Q: The target is a DUF4440 domain-containing protein from Pseudomonadota, and the design is a 72-residue minibinder.

Target sequence: MNGIETIARYEAALRDAMLANDVVTLSELIDDDLVFTAPDGQVLSKDDDLDAHRARLLRLHRLDIIETRSRRVGEMVVTVTKAELSGHFGSTPIDGQFAYTRLWRASGARWRVIAGHASRIG

Starting binder: DPELEFAFRMFERAMAAGESESRFRLSNIKLQLRRISDERIEAFIRELEREGSPRAREFAEFLRRFLRERAQ

Predicted complex (target, then binder):
């Protein structure tokens, strides 16, 4: 259930689901109480995030993980994942490197994201 | 307009929430609206008024307030 190597697999699964707009998988990886802060400062709930994927408002054709660093804090793991992105949010292009800080919480045999923040690098 | 439809869904959730959470969510929607032109917002207001549901009318009023505040 725990371990830093396990959370890297969860980060990769999240990446795959985001790239594919796979709402079913995203719903399993994201905690119902999610608080996510987007690069422009907009704060999204789980339902907001899923809606953006469901409506294909967020459309990524590249989300390449460069590196993931993680640190265990109690029953949680904090990750920082740097990735190369290409795509759009609505009419706004997304291109370049971004750093995602996420807080993962153990939930039974699985991990779920309960908080996150994305910032543009550069 | 998918960006404004997304904002409307966020508005519906905000209106279903408790008062303090509702205020937070409404101010948050304004961040998204900053990137949308007056013309697109005005067009969406007309769509909401044609629809005429209570939530659509409330969102139309919210958007009009946003446009007034942005014009100042």
């Amino acid at each position: 259930m725990n371990g830093i190597e396990t959370i890297a697999r969860y980060e990769a699964a999240l990446r795959d689901a985001m790239l594919a707009n796979d709402v079913v998988t995203l719903s399993e990886l994201i905690d119902d109480d999610l608080v996510f802060t987007a690069p422009d400062g907009q704060v999204l709930s789980k339902d907001d995030d899923l809606d953006a994927h469901r409506a294909r408002l967020l459309r990524l054709h590249r989300l390449d993980i460069i590196e993931t660093r993680s640190r265990r804090v109690g029953e949680m793991v904090v990750t920082v994942t740097k990735a190369e992105l290409s795509g759009h949010f609505g009419s706004t292009p997304i291109d370049g490197q971004f750093a995602y800080t996420r807080l993962w919480r153990a939930s039974g045999a699985r991990w779920r994201v309960i908080a996150g923040h994305a910032s543009r690098i550069g | 307009d998918p960006e404004l439809e997304f904002a409307f869904r966020m508005f519906e959730r905000a209106m279903a929430a408790g008062e303090s959470e509702s205020r937070f969510r409404l101010s948050n929607i304004k961040l998204q609206l900053r990137r949308i032109s007056d013309e697109r917002i005005e067009a969406f207001i007309r769509e909401l008024e044609r629809e005429g549901s209570p939530r659509a009318r409330e969102f139309a009023e919210f958007l009009r307030r946003f446009l007034r505040e942005r014009a100042q």

Where do they meet?

A: The target's site combines an acidic helical stretch (Asp47, Asp48, Asp51), a strand from Gly41 to Leu44, and a patch including Leu57, Phe89, Gly90 and Ser91. The binder's first helix covers the acids and the patch, while its second meets the strand. Every structure and binding effect discussed here is predicted by computation, not measured. Each mutant is compared with the parent, the best design so far.

Q: Is binding lost with Gln32→Tyr in the binder's second helix?

A: No, it's predicted to be preserved. Glutamine only grazes target Gln42, whereas the tyrosine ring rests against both Gln42 and Phe89. The added contact brings no clear benefit, so the parent stays.

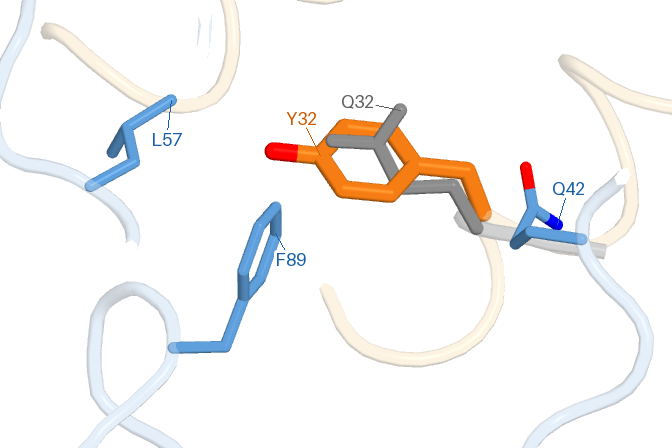
Gln32→Tyr, with the old side chain gray, the new one orange, and target Gln42, Leu57 and Phe89 blue. Each close-up shows one of several predicted models, with close polar atoms joined by dashes; only those that persist from model to model count as bonds in the text.

Q: Does Glu3→Asn, in the first helix, enhance affinity?

A: No, predicted affinity is greatly diminished. Glutamate lies against target Gly90 and hydrogen-bonds to Ser91. The shorter, neutral asparagine may be unable to keep that bond, but the mutant cannot be placed reliably on the target.

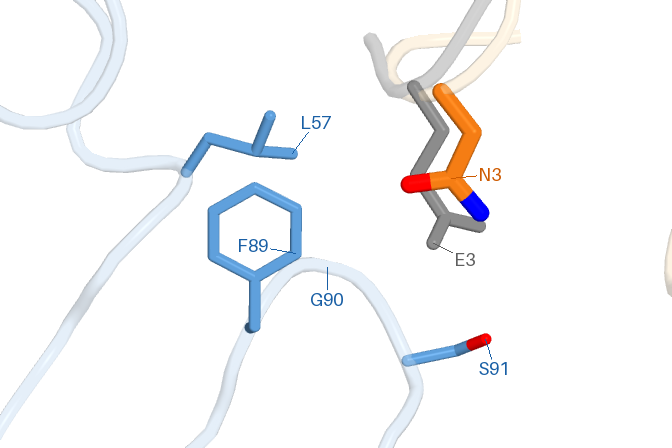
Glu3→Asn near target Gly90 and Ser91.

Q: Do Pro2→Met and Leu31→Lys weaken or strengthen the grip?

A: They weaken the modelled grip severely. Proline brushes target Leu57, and methionine merely skims more of that neighborhood. In the second helix, leucine sits against target Gly41, which lysine hardly reaches. Losing that nonpolar contact may matter, though the two effects aren't separated.

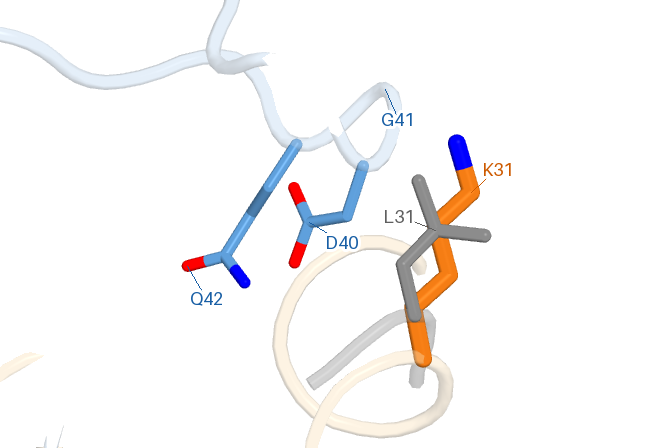
Leu31→Lys beside target Asp40, Gly41 and Gln42.

Q: Is the Met10→Phe mutant a stronger binder?

A: Yes, it's predicted to be stronger, and it becomes the parent. From the first helix, methionine contacts target Asp48; phenylalanine also reaches Leu44, plausibly improving hydrophobic packing. Elsewhere, binder Arg25 gains a hydrogen bond to target Ser45 and a salt bridge to Asp48, while some packing on target Phe89 and Val43 goes.

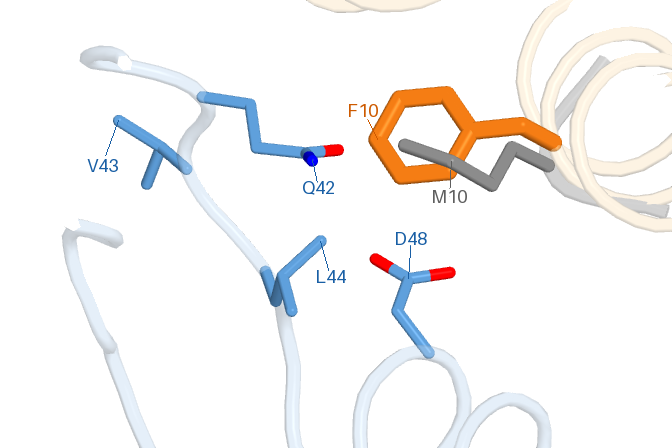
Met10→Phe beside target Leu44 and Asp48.

Q: How would Gln32→Leu with Arg34→Tyr change the interaction?

A: They would be expected to weaken it greatly. Leucine cannot make the hydrogen bond that glutamine forms with target Gln42 in this parent. Arginine only grazes target Asp40, and tyrosine finds no lasting partner. Binder Asn28 also loses its bond to the target's Val43 backbone, so weaker attachment along the strand is a possible cause.

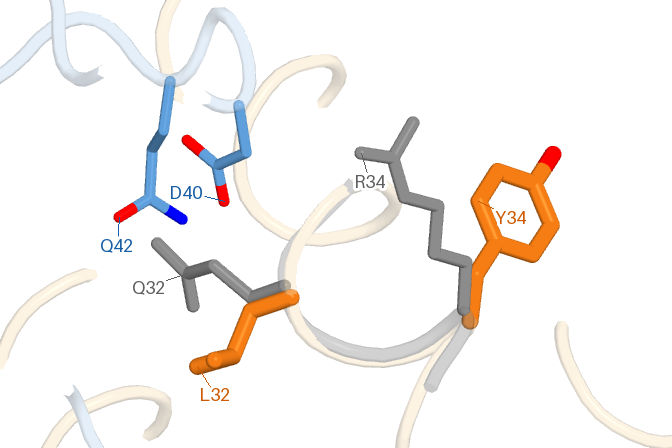
Gln32→Leu and Arg34→Tyr with target Asp40 and Gln42.

Q: How does Glu3→Thr with Arg13→His fare against the parent?

A: Far worse in the prediction, with no dependable bound arrangement. The parent's glutamate bonds to target Ser91, and its arginine, on the same helix, rests on target Asp47 and forms salt bridges with Asp48 and Asp51. Both replacements are shorter and largely uncharged, so either could be responsible.

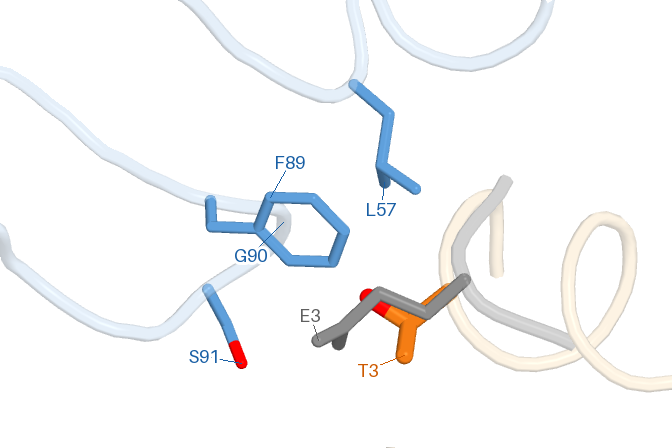
Glu3→Thr near target Gly90 and Ser91.

Q: Is binding lost with Arg25→Ala and Asn28→Ser?

A: Yes, predicted binding declines sharply. Alanine gives up arginine's links to target Ser45 and Asp48. Serine still touches target Gln42 but lacks asparagine's hydrogen bond to the Val43 backbone. New contacts between binder Arg35 and target Thr92 apparently don't compensate for these second-helix losses.

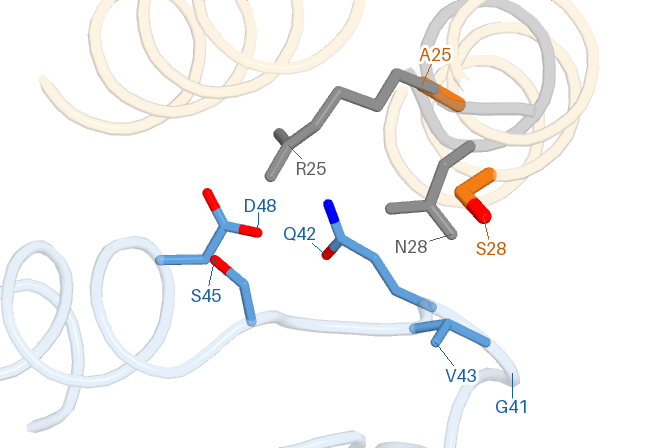
Arg25→Ala and Asn28→Ser with target Gln42, Val43, Ser45 and Asp48.

Q: Does Arg13→Ala with Arg25→His show enhanced affinity?

A: No, computed affinity is much diminished, and the binder's placement becomes uncertain. Both arginines pair with target Asp48, and binder Arg13 also with Asp51. Removing positive charge opposite these acids is a likely explanation.

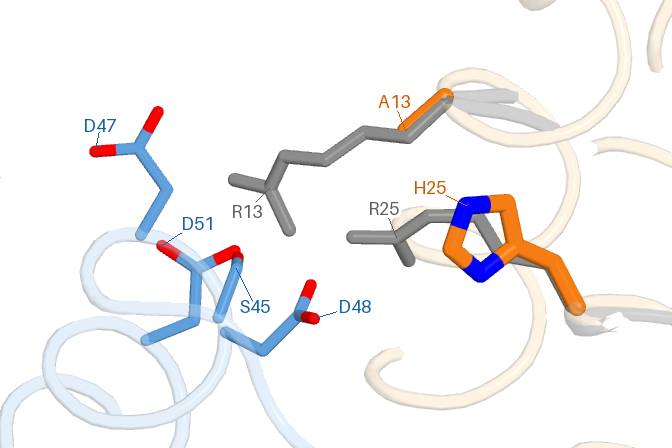
Arg13→Ala and Arg25→His, overlaid on the parent's pose, with target Ser45, Asp47, Asp48 and Asp51.

Q: Do Phe6→Trp and Phe24→Tyr loosen or tighten the grip?

A: They tighten the predicted grip, and both are carried forward. In the first helix, tryptophan keeps phenylalanine's contacts with target Asp51, Ala52 and Leu57 and adds Leu44 and Phe89. It also donates a hydrogen bond to the target's Asp48 backbone. Position 24, in the second helix, leans on target Val43 with either ring. The contacts point toward tryptophan, but its contribution isn't isolated.

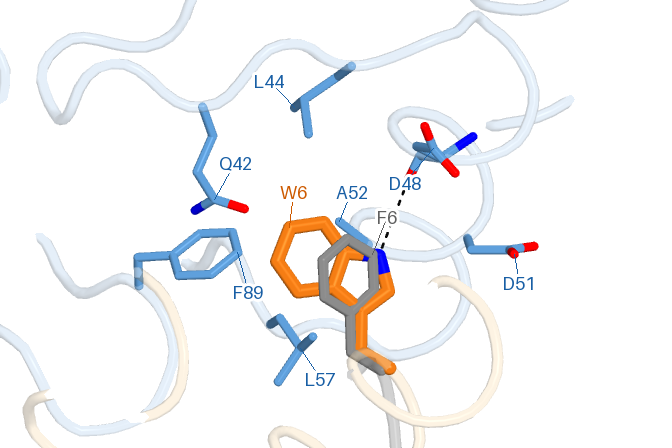
Phe6→Trp among target Leu44, Asp48, Leu57 and Phe89.

Q: How would Glu3→Pro with Arg9→Lys affect the interaction?

A: They would weaken the modelled interaction considerably. Proline settles on target Leu57, abandoning glutamate's contacts with Gly90 and Ser91. Lysine retains arginine's charge but loses the salt bridge to target Asp51, which suggests that reach and shape also matter there.

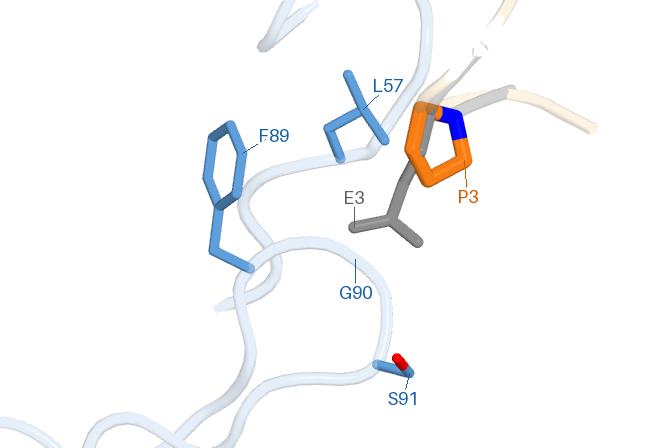
Glu3→Pro with target Leu57, Gly90 and Ser91.

Q: Does Gln32→Tyr make the current parent a stronger binder?

A: No, it's predicted to be a far weaker one. Tyrosine reaches target Phe89 but loses glutamine's hydrogen bond and packing with Gln42. Binder Asn28 shifts its backbone partner from target Val43 to Gly41, and binder Arg25 and Leu31 lose contacts too. The same substitution is neutral in the starting design, so its effect seems to depend on its neighbors.

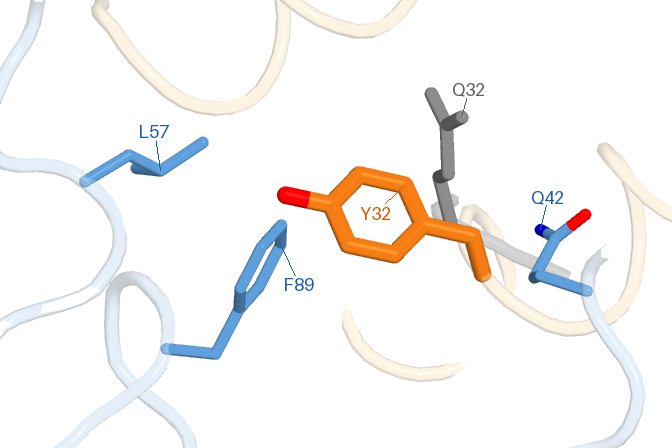
Gln32→Tyr with target Gln42, Leu57 and Phe89.

Q: How does Phe10→Arg together with Gln32→Tyr fare?

A: It fares better in the prediction and becomes the parent. Arginine gives up phenylalanine's contact with target Leu44 but hydrogen-bonds to Gln42 and forms a salt bridge with Asp48, while binder Arg25 lets go of target Ser45 and Asp48. Tyrosine lacks glutamine's hydrogen bond but lies against both target Gln42 and Phe89. Since tyrosine alone hurts the same parent, arginine makes the difference here, perhaps by linking the target's strand and acidic helix.

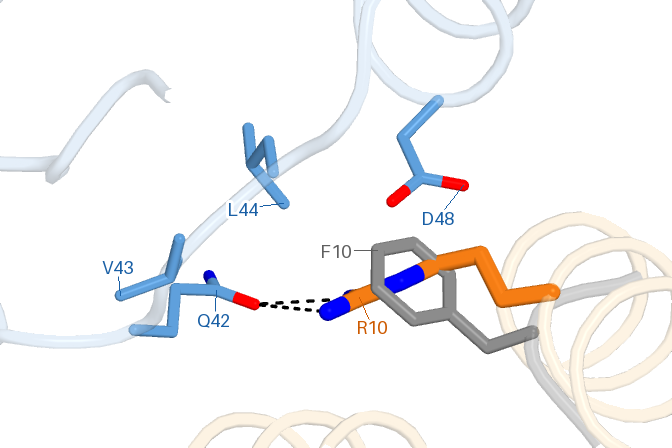
Phe10→Arg with target Gln42, Leu44 and Asp48.

Q: Is binding lost with Trp6→Tyr and Arg10→Val?

A: Yes, computed binding falls steeply. Tyrosine keeps the hydrogen bond to the target's Asp48 backbone but loses packing on Leu44 and Asp48. Valine touches target Asp48 yet can form neither arginine's salt bridge nor its bond to Gln42. Binder Arg25 pairs with target Asp48 again without rescuing the mutant.

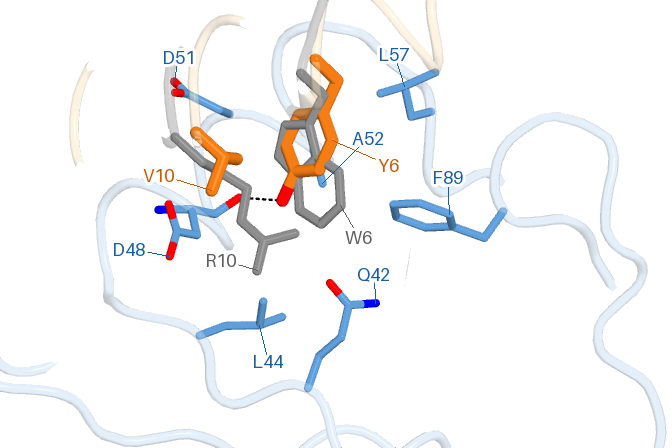
Trp6→Tyr and Arg10→Val with target Gln42, Leu44, Asp48 and Phe89.

Q: Is affinity enhanced by Arg9→Leu with Arg10→Glu?

A: No, it's expected to be greatly diminished, and no trustworthy complex emerges. Leucine cannot replace the salt bridge to target Asp51, and glutamate puts a negative charge where arginine pairs with target Asp48. Lost attraction and added repulsion could both contribute.

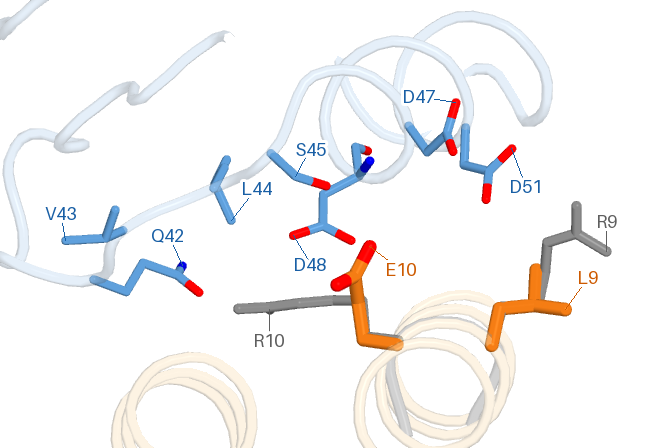
Arg9→Leu and Arg10→Glu, overlaid on the parent's pose, with target Gln42, Asp48 and Asp51.

Q: Does Trp6→Tyr alone weaken or strengthen the grip?

A: Neither: the predicted grip is essentially unchanged, and tryptophan stays. Tyrosine loses packing on target Leu44 and Asp48 but keeps the backbone hydrogen bond and the contacts with Asp51, Ala52, Leu57 and Phe89. This implicates Arg10→Val in the steep loss when the two are combined.

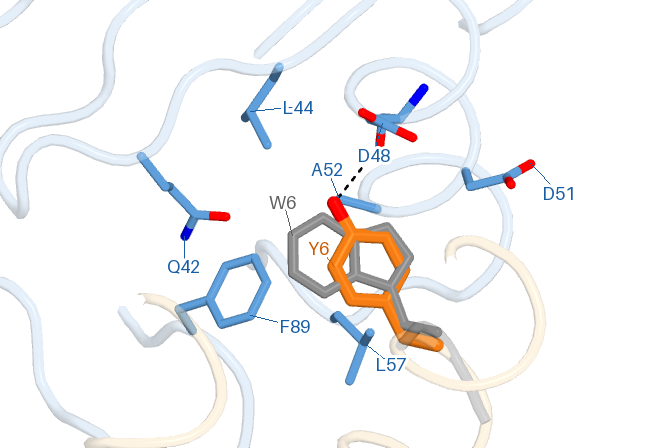
Trp6→Tyr among target Leu44, Asp48, Leu57 and Phe89.

Q: Is the Ser27→Ala mutant a stronger binder?

A: No, it's predicted to bind about as well, so the parent is retained. Neither side chain makes lasting contact with the target from this second-helix position, which probably explains the tolerance.

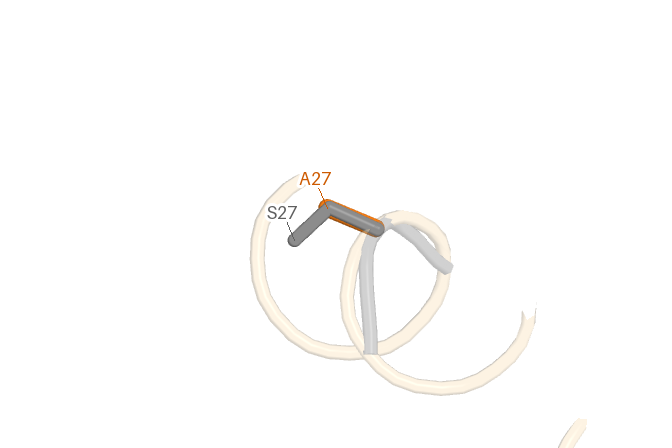
Ser27→Ala, with no target residue close enough to show.

Q: Which design is best overall?

A: The one carrying Phe6→Trp, Met10→Arg, Phe24→Tyr and Gln32→Tyr. It is predicted to bind far better than the starting design, with a confidently modelled interface.

Final binder: DPELEWAFRRFERAMAAGESESRYRLSNIKLYLRRISDERIEAFIRELEREGSPRAREFAEFLRRFLRERAQ

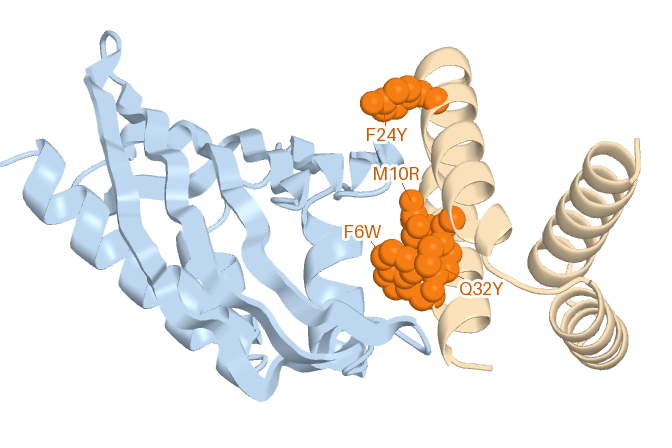
The final complex, with the target pale blue, the binder pale orange and the side chains that differ from the start as orange spheres.

Q: What does this target want from a binder?

A: The predictions favor arginines at binder positions 9, 10 and 13, facing target Asp48 and Asp51. At position 6 they favor an aromatic ring that can also donate a hydrogen bond, either tryptophan or tyrosine. Position 3 is best left as glutamate, bonded to target Ser91.

Along the target's strand, the favored design keeps binder Asn28 for its backbone hydrogen bond, with Tyr24 and Leu31 for packing, though none is changed in isolation. Binder Tyr32 works alongside Arg10 but is costly in the same design with Phe10.

The predictions argue against shortening binder Glu3, stripping or reversing positive charge opposite the target's acids, and making substitutions that break the hydrogen bond to the target's Val43 backbone.